Our target is a protein from Gammaproteobacteria, annotated as an antibiotic biosynthesis monooxygenase. The site we are looking at combines a helical surface with a neighbouring strand, and our binder is a nanobody.

Here is the target: MIYVTAELQIKPEVDLIQAKQQIQTFCSDMESEVGCVQATATYDVEDERRVILWERYQDQAAIEAHFAMPHTQAFIALGLTELVKATNSRF

And here is the starting nanobody: QVQLVESGGGLVQAGGSLRLSCAASGFDGDYGFVAWYRQAPGKEREWVAAIFLLSGGTKYADSVKGRFTISRDNAKNTVYLQMNSLKPEDTAVYYCYVLHSKQYWGQGTQVTVSA

Predicted structure:
Amino acid sequence: MIYVTAELQIKPEVDLIQAKQQIQTFCSDMESEVGCVQATATYDVEDERRVILWERYQDQAAIEAHFAMPHTQAFIALGLTELVKATNSRF
Amino acid sequence: QVQLVESGGGLVQAGGSLRLSCAASGFDGDYGFVAWYRQAPGKEREWVAAIFLLSGGTKYADSVKGRFTISRDNAKNTVYLQMNSLKPEDTAVYYCYVLHSKQYWGQGTQVTVSA
Repeated sequence: MIYVTAELQIKPEVDLIQAKQQIQTFCSDMESEVGCVQATATYDVEDERRVILWERYQDQAAIEAHFAMPHTQAFIALGLTELVKATNSRF
Repeated sequence: QVQLVESGGGLVQAGGSLRLSCAASGFDGDYGFVAWYRQAPGKEREWVAAIFLLSGGTKYADSVKGRFTISRDNAKNTVYLQMNSLKPEDTAVYYCYVLHSKQYWGQGTQVTVSA
């Protein structure tokens, strides 16, 4: 089991409501992946444009499969967010 | 600090070939991936190909399968996109994208395919 936190910054020119809807859709699509156990978006209480994605994957192969999914490629291409930092961890 | 330098773009006739390069400096790692995206005028940026750094696995968009090949030279820390049988619809700015602990975008290189 690999735990991932991904800090995203919603760009200032992007509509916040639209961005949250797209992020929620993306998380739902991620949880449809065989190897993705969790994908949950939370928003910083002081700045809703700062996002933490809480993700869990079965293994490294599941992470690679996630980045090959059409929904992941499409989300990246939308350019709604910048990735501030991603951290992978395990017990 | 990670830096990405794309090169190899240019003008080519339909049916021709180009090889794009993405040279990375300032990062060291074997997890994550390198991808090429492209953006034609008036269109959304679209994914083209990816290579996964740990497994060496490759994936391609349907529109380029059999024509494009992504590869990596580990000694030079460089990823290549060999583009064969180019078509006018391949005309775009091509961007290198690297995901490691952070994401990085290159500045882009123009590819123009004339009829």

The helical part of the site runs from the target's Gln60 to Ala77, and the strand from Thr81 to Ala86. Numbering is sequential along each chain and follows no antibody scheme. Every structure and binding outcome here comes from computation, not experiment.

Trial 1 makes L54I+Y97W+L99N+S101G, in the binding loops CDR2 and CDR3. The starting nanobody cannot be placed reliably on the target, so we cannot say what the old residues touch. Predicted affinity falls. The variant's placement is uncertain too, leaving no contacts to explain why, and we keep the starting sequence.

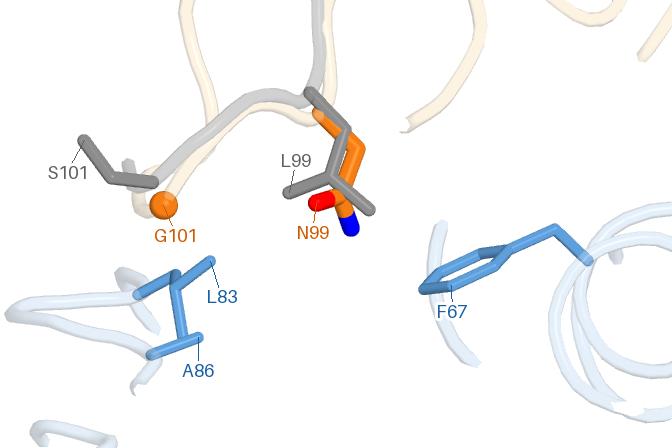
L99N and S101G near the target's Phe67, Leu83 and Ala86, with old side chains gray, new ones orange and target residues blue. Throughout, dashed lines are the polar contacts of just the one model drawn; the text follows the consensus of the predictions, so the two can differ.

Trial 2 is Q103D, which replaces a CDR3 glutamine of unknown contacts with a shorter, acidic residue. Predicted affinity rises sharply, making this the best design so far. A definite pose emerges, in which Asp103 rests against the target's Leu83, pairs with it backbone to backbone, and also hydrogen-bonds to its backbone through the side chain. Aspartate probably has the right reach to secure the loop along the strand.

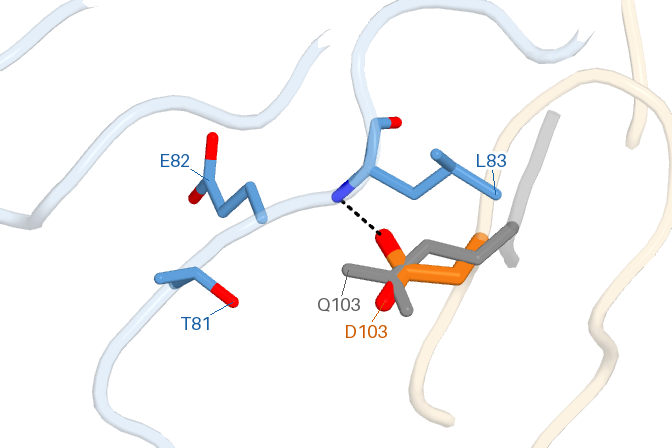
Q103D beside the target's Thr81, Glu82 and Leu83.

With Asp103 in place, trial 3 tries Y31I in CDR1, where the tyrosine lies against the target's Phe67 and Asn88. We see a large fall in predicted affinity, and the nanobody no longer has a reliable placement. At this stage the loop may depend on a broad aromatic ring, which branched isoleucine cannot imitate.

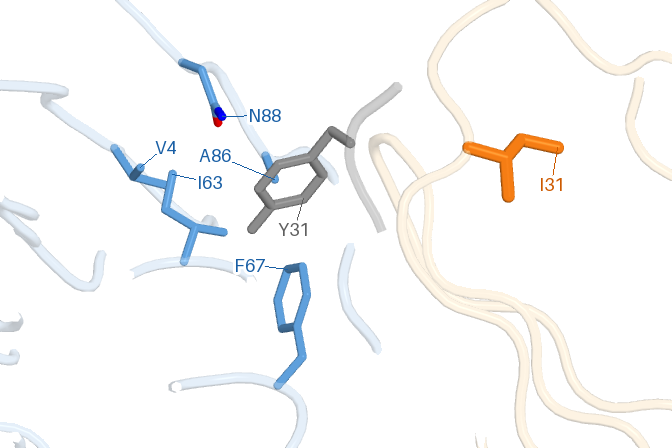
Y31I laid onto the earlier design's pose, near the target's Ile63, Phe67 and Asn88.

Trial 4, Y31L+F33N, changes that same tyrosine along with the binder's Phe33, which touches the target's Phe67 and Ile76. Predicted affinity falls steeply, and the pose becomes uncertain. Removing both rings plausibly strips cover from a hydrophobic patch, though we cannot divide the blame.

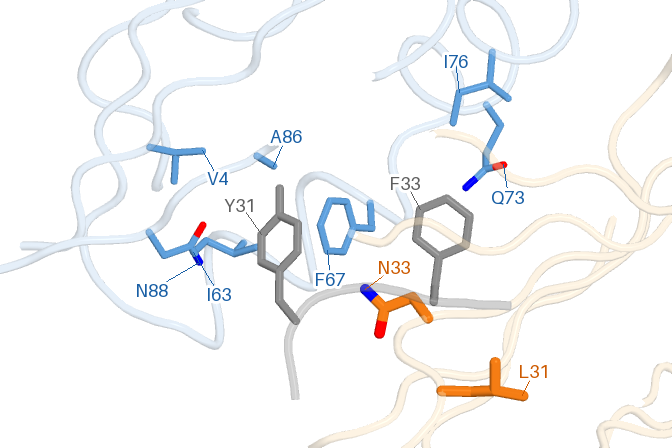
Y31L+F33N overlaid on the earlier pose, with the target's Phe67, Ile76 and Asn88.

Trial 5 spans all three loops with Y31D+L54R+L99I+D103G. On the target, Tyr31 meets Phe67 and Asn88, Leu54 meets Gln60, Leu99 bridges Phe67 and Leu83, and Asp103 holds Leu83. Predicted affinity falls a long way.

Asp31 and Arg54 find no lasting partners, while Ile99 keeps the leucine's contacts and Gly103 keeps only the backbone pairing. The binder's Lys102 gains contact with the target's Val84, but framework residues Tyr37 and Trp47 lose hydrogen bonds to the target's Gln73. These scattered losses probably add up.

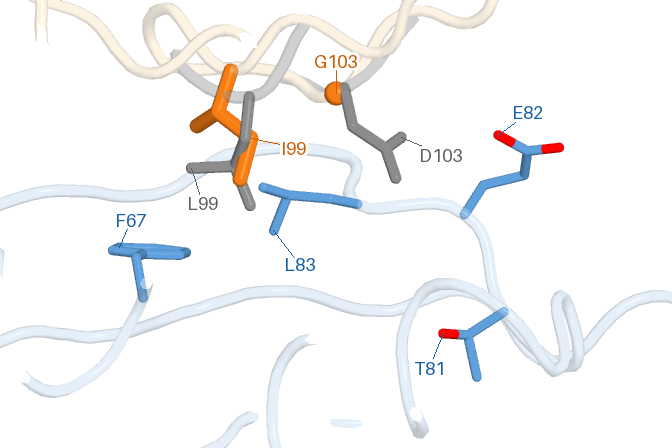
L99I and D103G with the target's Phe67, Glu82 and Leu83.

In trial 6 we have F52H+S101T. Phe52, in CDR2, sits on the target's Glu64, Phe67 and Ala68, while Ser101, in CDR3, pairs its backbone with the target's Ala86. The result is a sharp fall in predicted affinity, with no dependable pose. Histidine may be too polar for that spot, or threonine's branch may disturb the pairing.

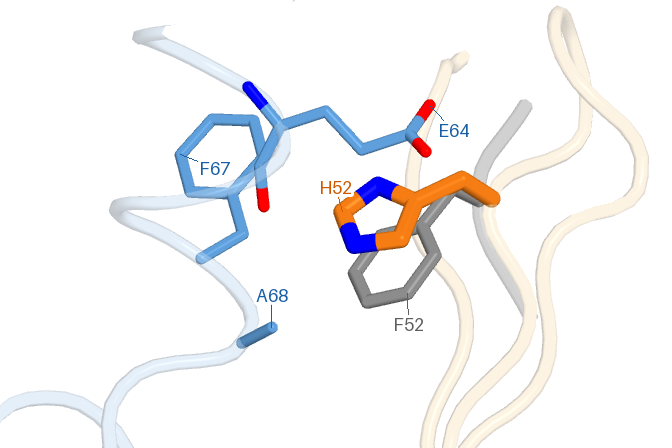
F52H superimposed on the earlier pose, by the target's Glu64, Phe67 and Ala68.

Trial 7 is the single swap G32S, at a CDR1 glycine that just grazes the target's Phe67. Predicted affinity falls. Ser32 makes no persistent contact, its neighbour Tyr31 lets go of the target's Phe67 and Asn88, and the binder's Tyr37 loses its hydrogen bond to the target's Gln73. A small polar group seems to unsettle the loop while offering no packing in return.

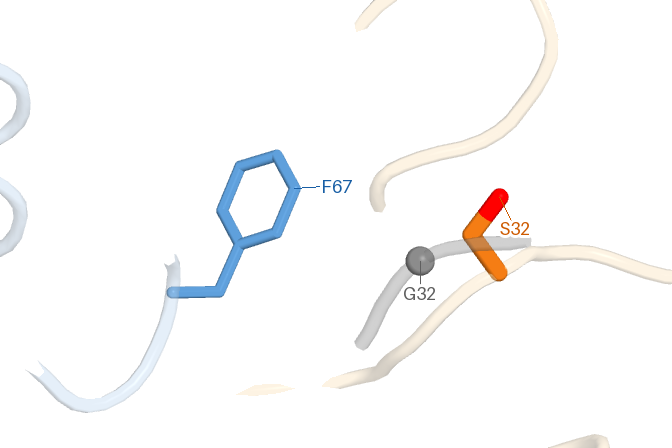
G32S next to the target's Phe67.

Trial 8 brings G57K+H100D. Gly57, in CDR2, has no regular partner, and His100, in CDR3, only brushes the target's Leu83 and Ala86. Predicted affinity rises, and we carry both swaps forward.

Lys57 forms a salt bridge with the target's Glu64, while Asp100 stays as peripheral as the histidine. The charge pair is the likelier explanation, although neither swap is tested alone. The gain comes even though Tyr31 slips off the target's Phe67 and Asn88, and Tyr37 loses a hydrogen bond to the backbone of the target's Gln73.

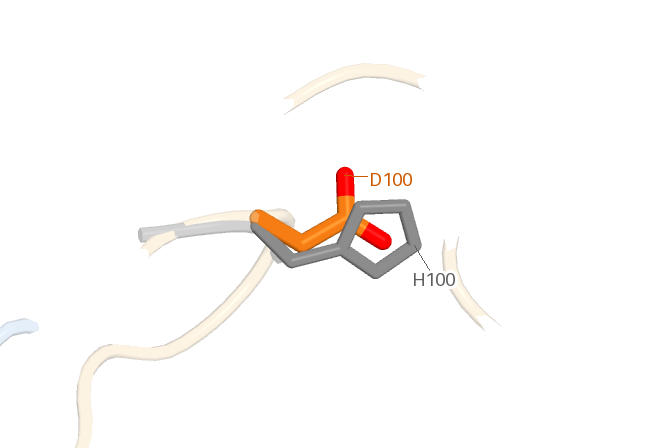
H100D, with no target residue near enough to draw.

Trial 9 is F33M+D103E, changing a ring that touches the target's Phe67 and the aspartate that holds its Leu83. Against the best design so far, predicted affinity falls heavily. Met33 hardly reaches Phe67. Glu103 touches the target's Glu82 and Leu83 and still bonds to the latter through its side chain, but the backbone pairing is gone, and the binder's Leu99 leaves Leu83. The longer acid may push the loop off the strand, and the lost ring may cost as well.

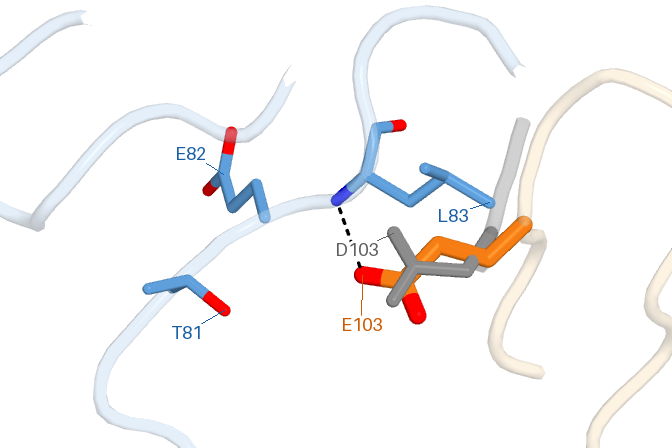
D103E alongside the target's Thr81, Glu82 and Leu83.

Trial 10 combines F33I+L54A+Y97H+S101N. In that order, the old residues touch the target's Phe67, skim Gln60, lean on Ile76 and pair with Ala86. Predicted affinity again falls sharply. Yet Ile33, His97 and Asn101 keep those partners, and Ala54 skims the target's Glu64 instead. The contacts do not explain a loss this large.

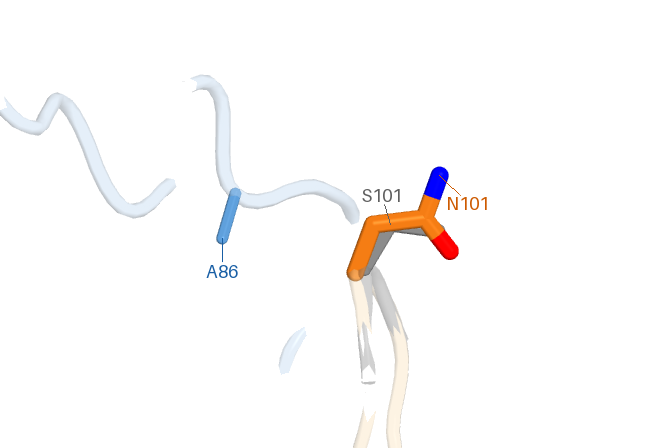
S101N and the target's Ala86.

For trial 11 the swaps are Y31F+F52L. By now Tyr31 only grazes the target's Gln60, while Phe52 still covers its Glu64, Phe67 and Ala68. There is a steep fall in predicted affinity. The nanobody shifts, with Phe31 settling on the target's Gln60 and Ile63, and Leu52 retaining only Glu64. Leucine may be too small to span this stretch of helix, but either swap could drive the shift.

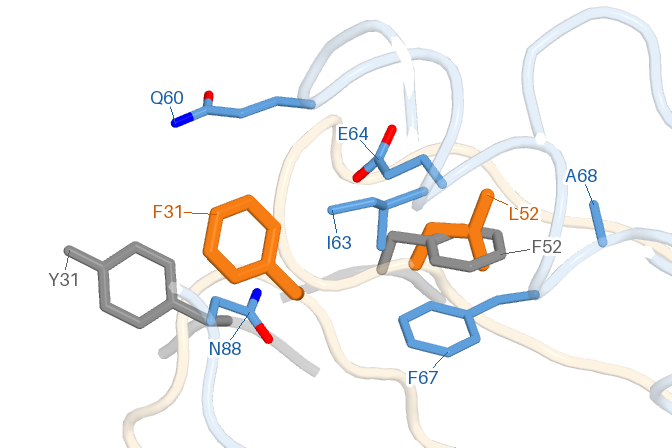
Y31F+F52L among the target's Gln60, Ile63, Glu64, Phe67 and Ala68.

Trial 12 makes D28T+Y31P+G32F+K59E. Asp28 and Gly32 have no stable contacts, Tyr31 brushes the target's Gln60, and Lys59, in CDR2, rests on the target's Ala68. Predicted affinity rises, and all four swaps enter the best design so far.

Phe32 now lies across the target's Ile63, Glu64 and Phe67. Thr28 and Pro31 have no consistent partners, and Glu59 stays on Ala68. The new ring probably gives CDR1 a hydrophobic foothold that makes the tyrosine dispensable, though no variant isolates its contribution.

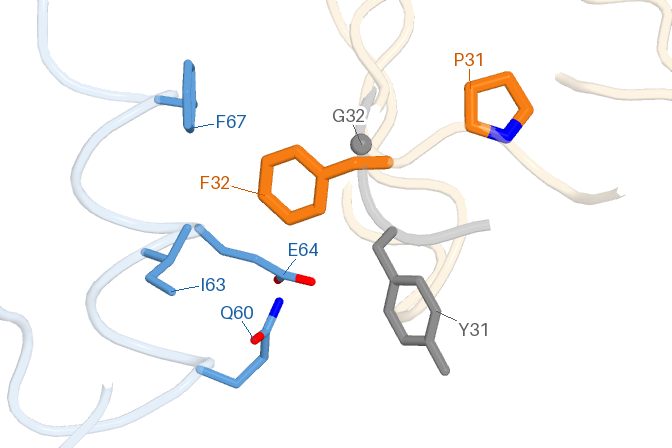
G32F and Y31P facing the target's Gln60, Ile63, Glu64 and Phe67.

Trial 13 returns to CDR3 with Y97F+D103A, where Tyr97 leans on the target's Ile76 and Asp103 bonds to its Leu83. Predicted affinity falls by a wide margin. Phe97 keeps its contact, and Ala103 still touches Leu83 but makes no hydrogen bonds to it. That points to a weakened hold on the strand, without excluding a role for the tyrosine's hydroxyl.

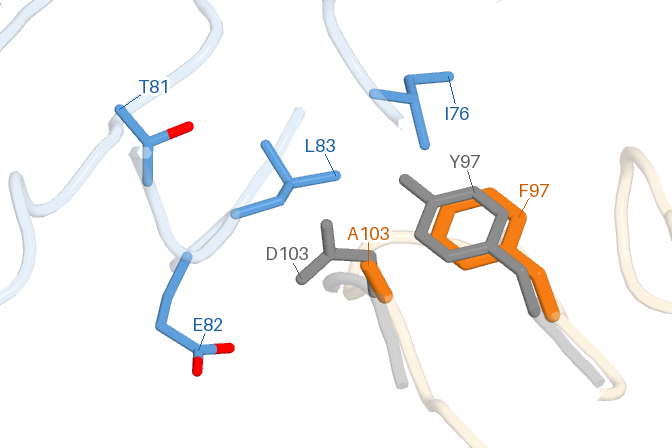
Y97F+D103A with the target's Ile76, Glu82 and Leu83.

Trial 14 is F32Y+S55R+L99S+D100Y. On the target, Phe32 covers Ile63, Glu64 and Phe67, Ser55 hydrogen-bonds to Glu64, Leu99 spans Phe67 and Leu83, and Asp100 just reaches Leu83. A large fall in predicted affinity follows, and the pose can no longer be trusted. One possible cause is the addition of hydroxyl groups where nonpolar side chains have been meeting a nonpolar surface.

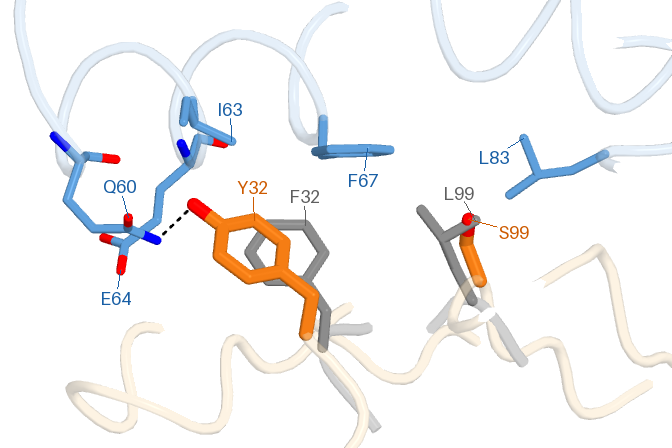
F32Y and L99S around the target's Ile63, Phe67 and Leu83.

Trial 15 tests K102R, at a CDR3 lysine in light contact with the target's Leu83 and Val84. Predicted affinity holds about steady, so the lysine stays. Arg102 does add a hydrogen bond to the backbone of Val84, but that may do little more than replace a bond to water.

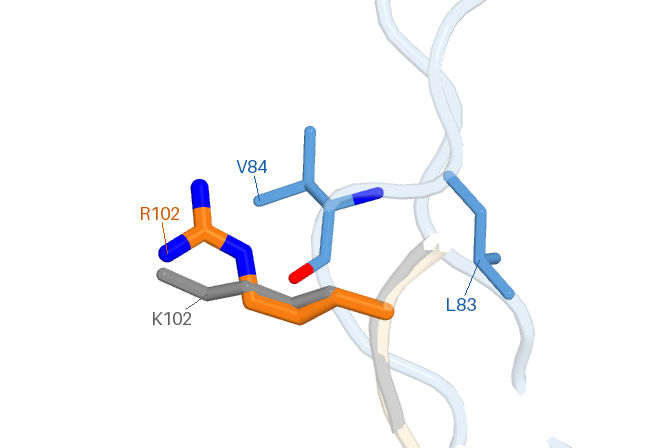
K102R by the target's Leu83 and Val84.

In trial 16 we see F52G+L54Y+E59V+L99F. The target partners are Glu64 and Phe67 for Phe52, Gln60 for Leu54, Ala68 for Glu59, and Phe67 and Leu83 for Leu99. Predicted affinity falls steeply, and no clear pose remains. Glycine could leave a gap over the helix while the new rings crowd their surroundings, but we cannot separate these effects.

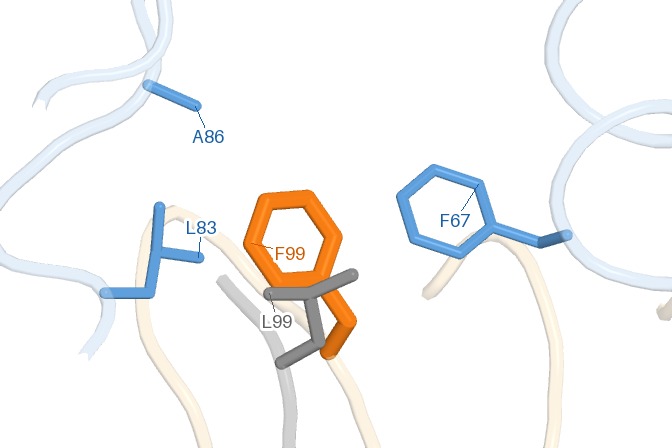
L99F near the target's Phe67, Leu83 and Ala86.

Trial 17 makes F32Y+F33Y+S55R+D103A. Both phenylalanines touch the target's Phe67, with Phe32 also on its Ile63 and Glu64, while Ser55 bonds to Glu64 and Asp103 to the target's Leu83. The fall in predicted affinity is large.

Both tyrosines stay on Phe67, and Tyr32 keeps Ile63 while trading Glu64 for a hydrogen bond to the target's Gln60. Arg55 merely brushes Glu64, and Ala103 again only touches Leu83. The hydrogen bonds lost at binder positions 55 and 103 are plausible causes.

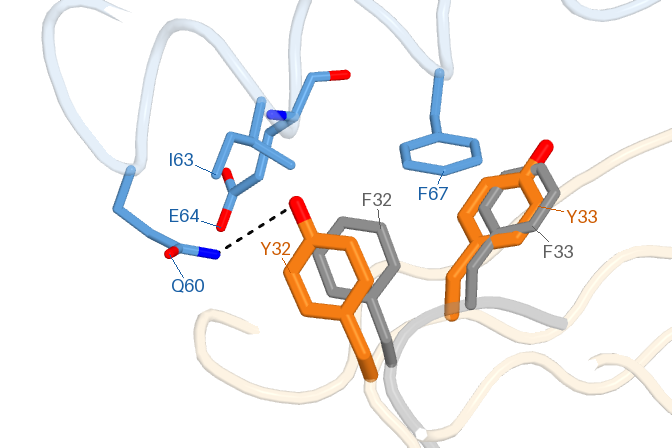
F32Y and F33Y against the target's Gln60, Ile63, Glu64 and Phe67.

The best design overall is therefore the one from trial 12, with predicted affinity far above the start. It carries D28T+Y31P+G32F+G57K+K59E+H100D+Q103D, and its interface is modelled with confidence.

Here is its sequence: QVQLVESGGGLVQAGGSLRLSCAASGFTGDPFFVAWYRQAPGKEREWVAAIFLLSGKTEYADSVKGRFTISRDNAKNTVYLQMNSLKPEDTAVYYCYVLDSKDYWGQGTQVTVSA

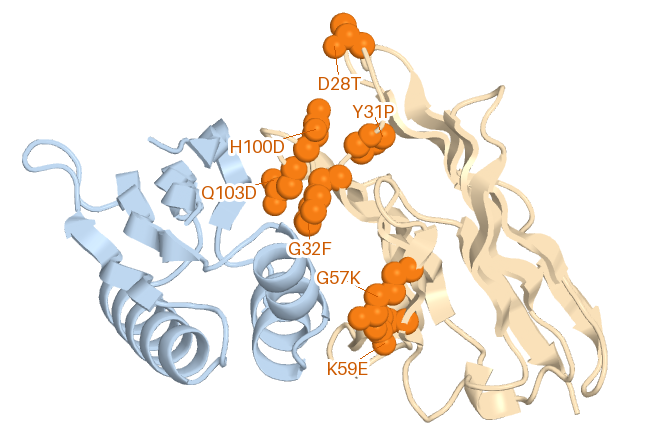
The whole final complex, with the target pale blue, the binder pale orange and side chains that differ from the start as orange spheres.

So what does this target want? Along its strand, the predictions favor backbone pairing from CDR3, with Ser101 on the target's Ala86 and Asp103 on its Leu83. That aspartate is the only gain isolated by a single swap. Over the helices they favor hydrophobic cover, with the binder's Phe32, Phe33, Phe52 and Leu99 gathered around the target's Phe67. The binder's Tyr37, Tyr97 and Trp105 meet the target's Ile76, and Trp47 meets its Gln73, though the framework residues go untested.

Near the target's Glu64, the predictions favor a small hydrogen-bonding partner, Ser55. The binder's Lys57 may help too, but its salt bridge is not among the final contacts. They argue against serine at binder position 32 and, mostly from combined swaps, against lengthening or trimming Asp103 or making the side chains around the target's Phe67 smaller or more polar.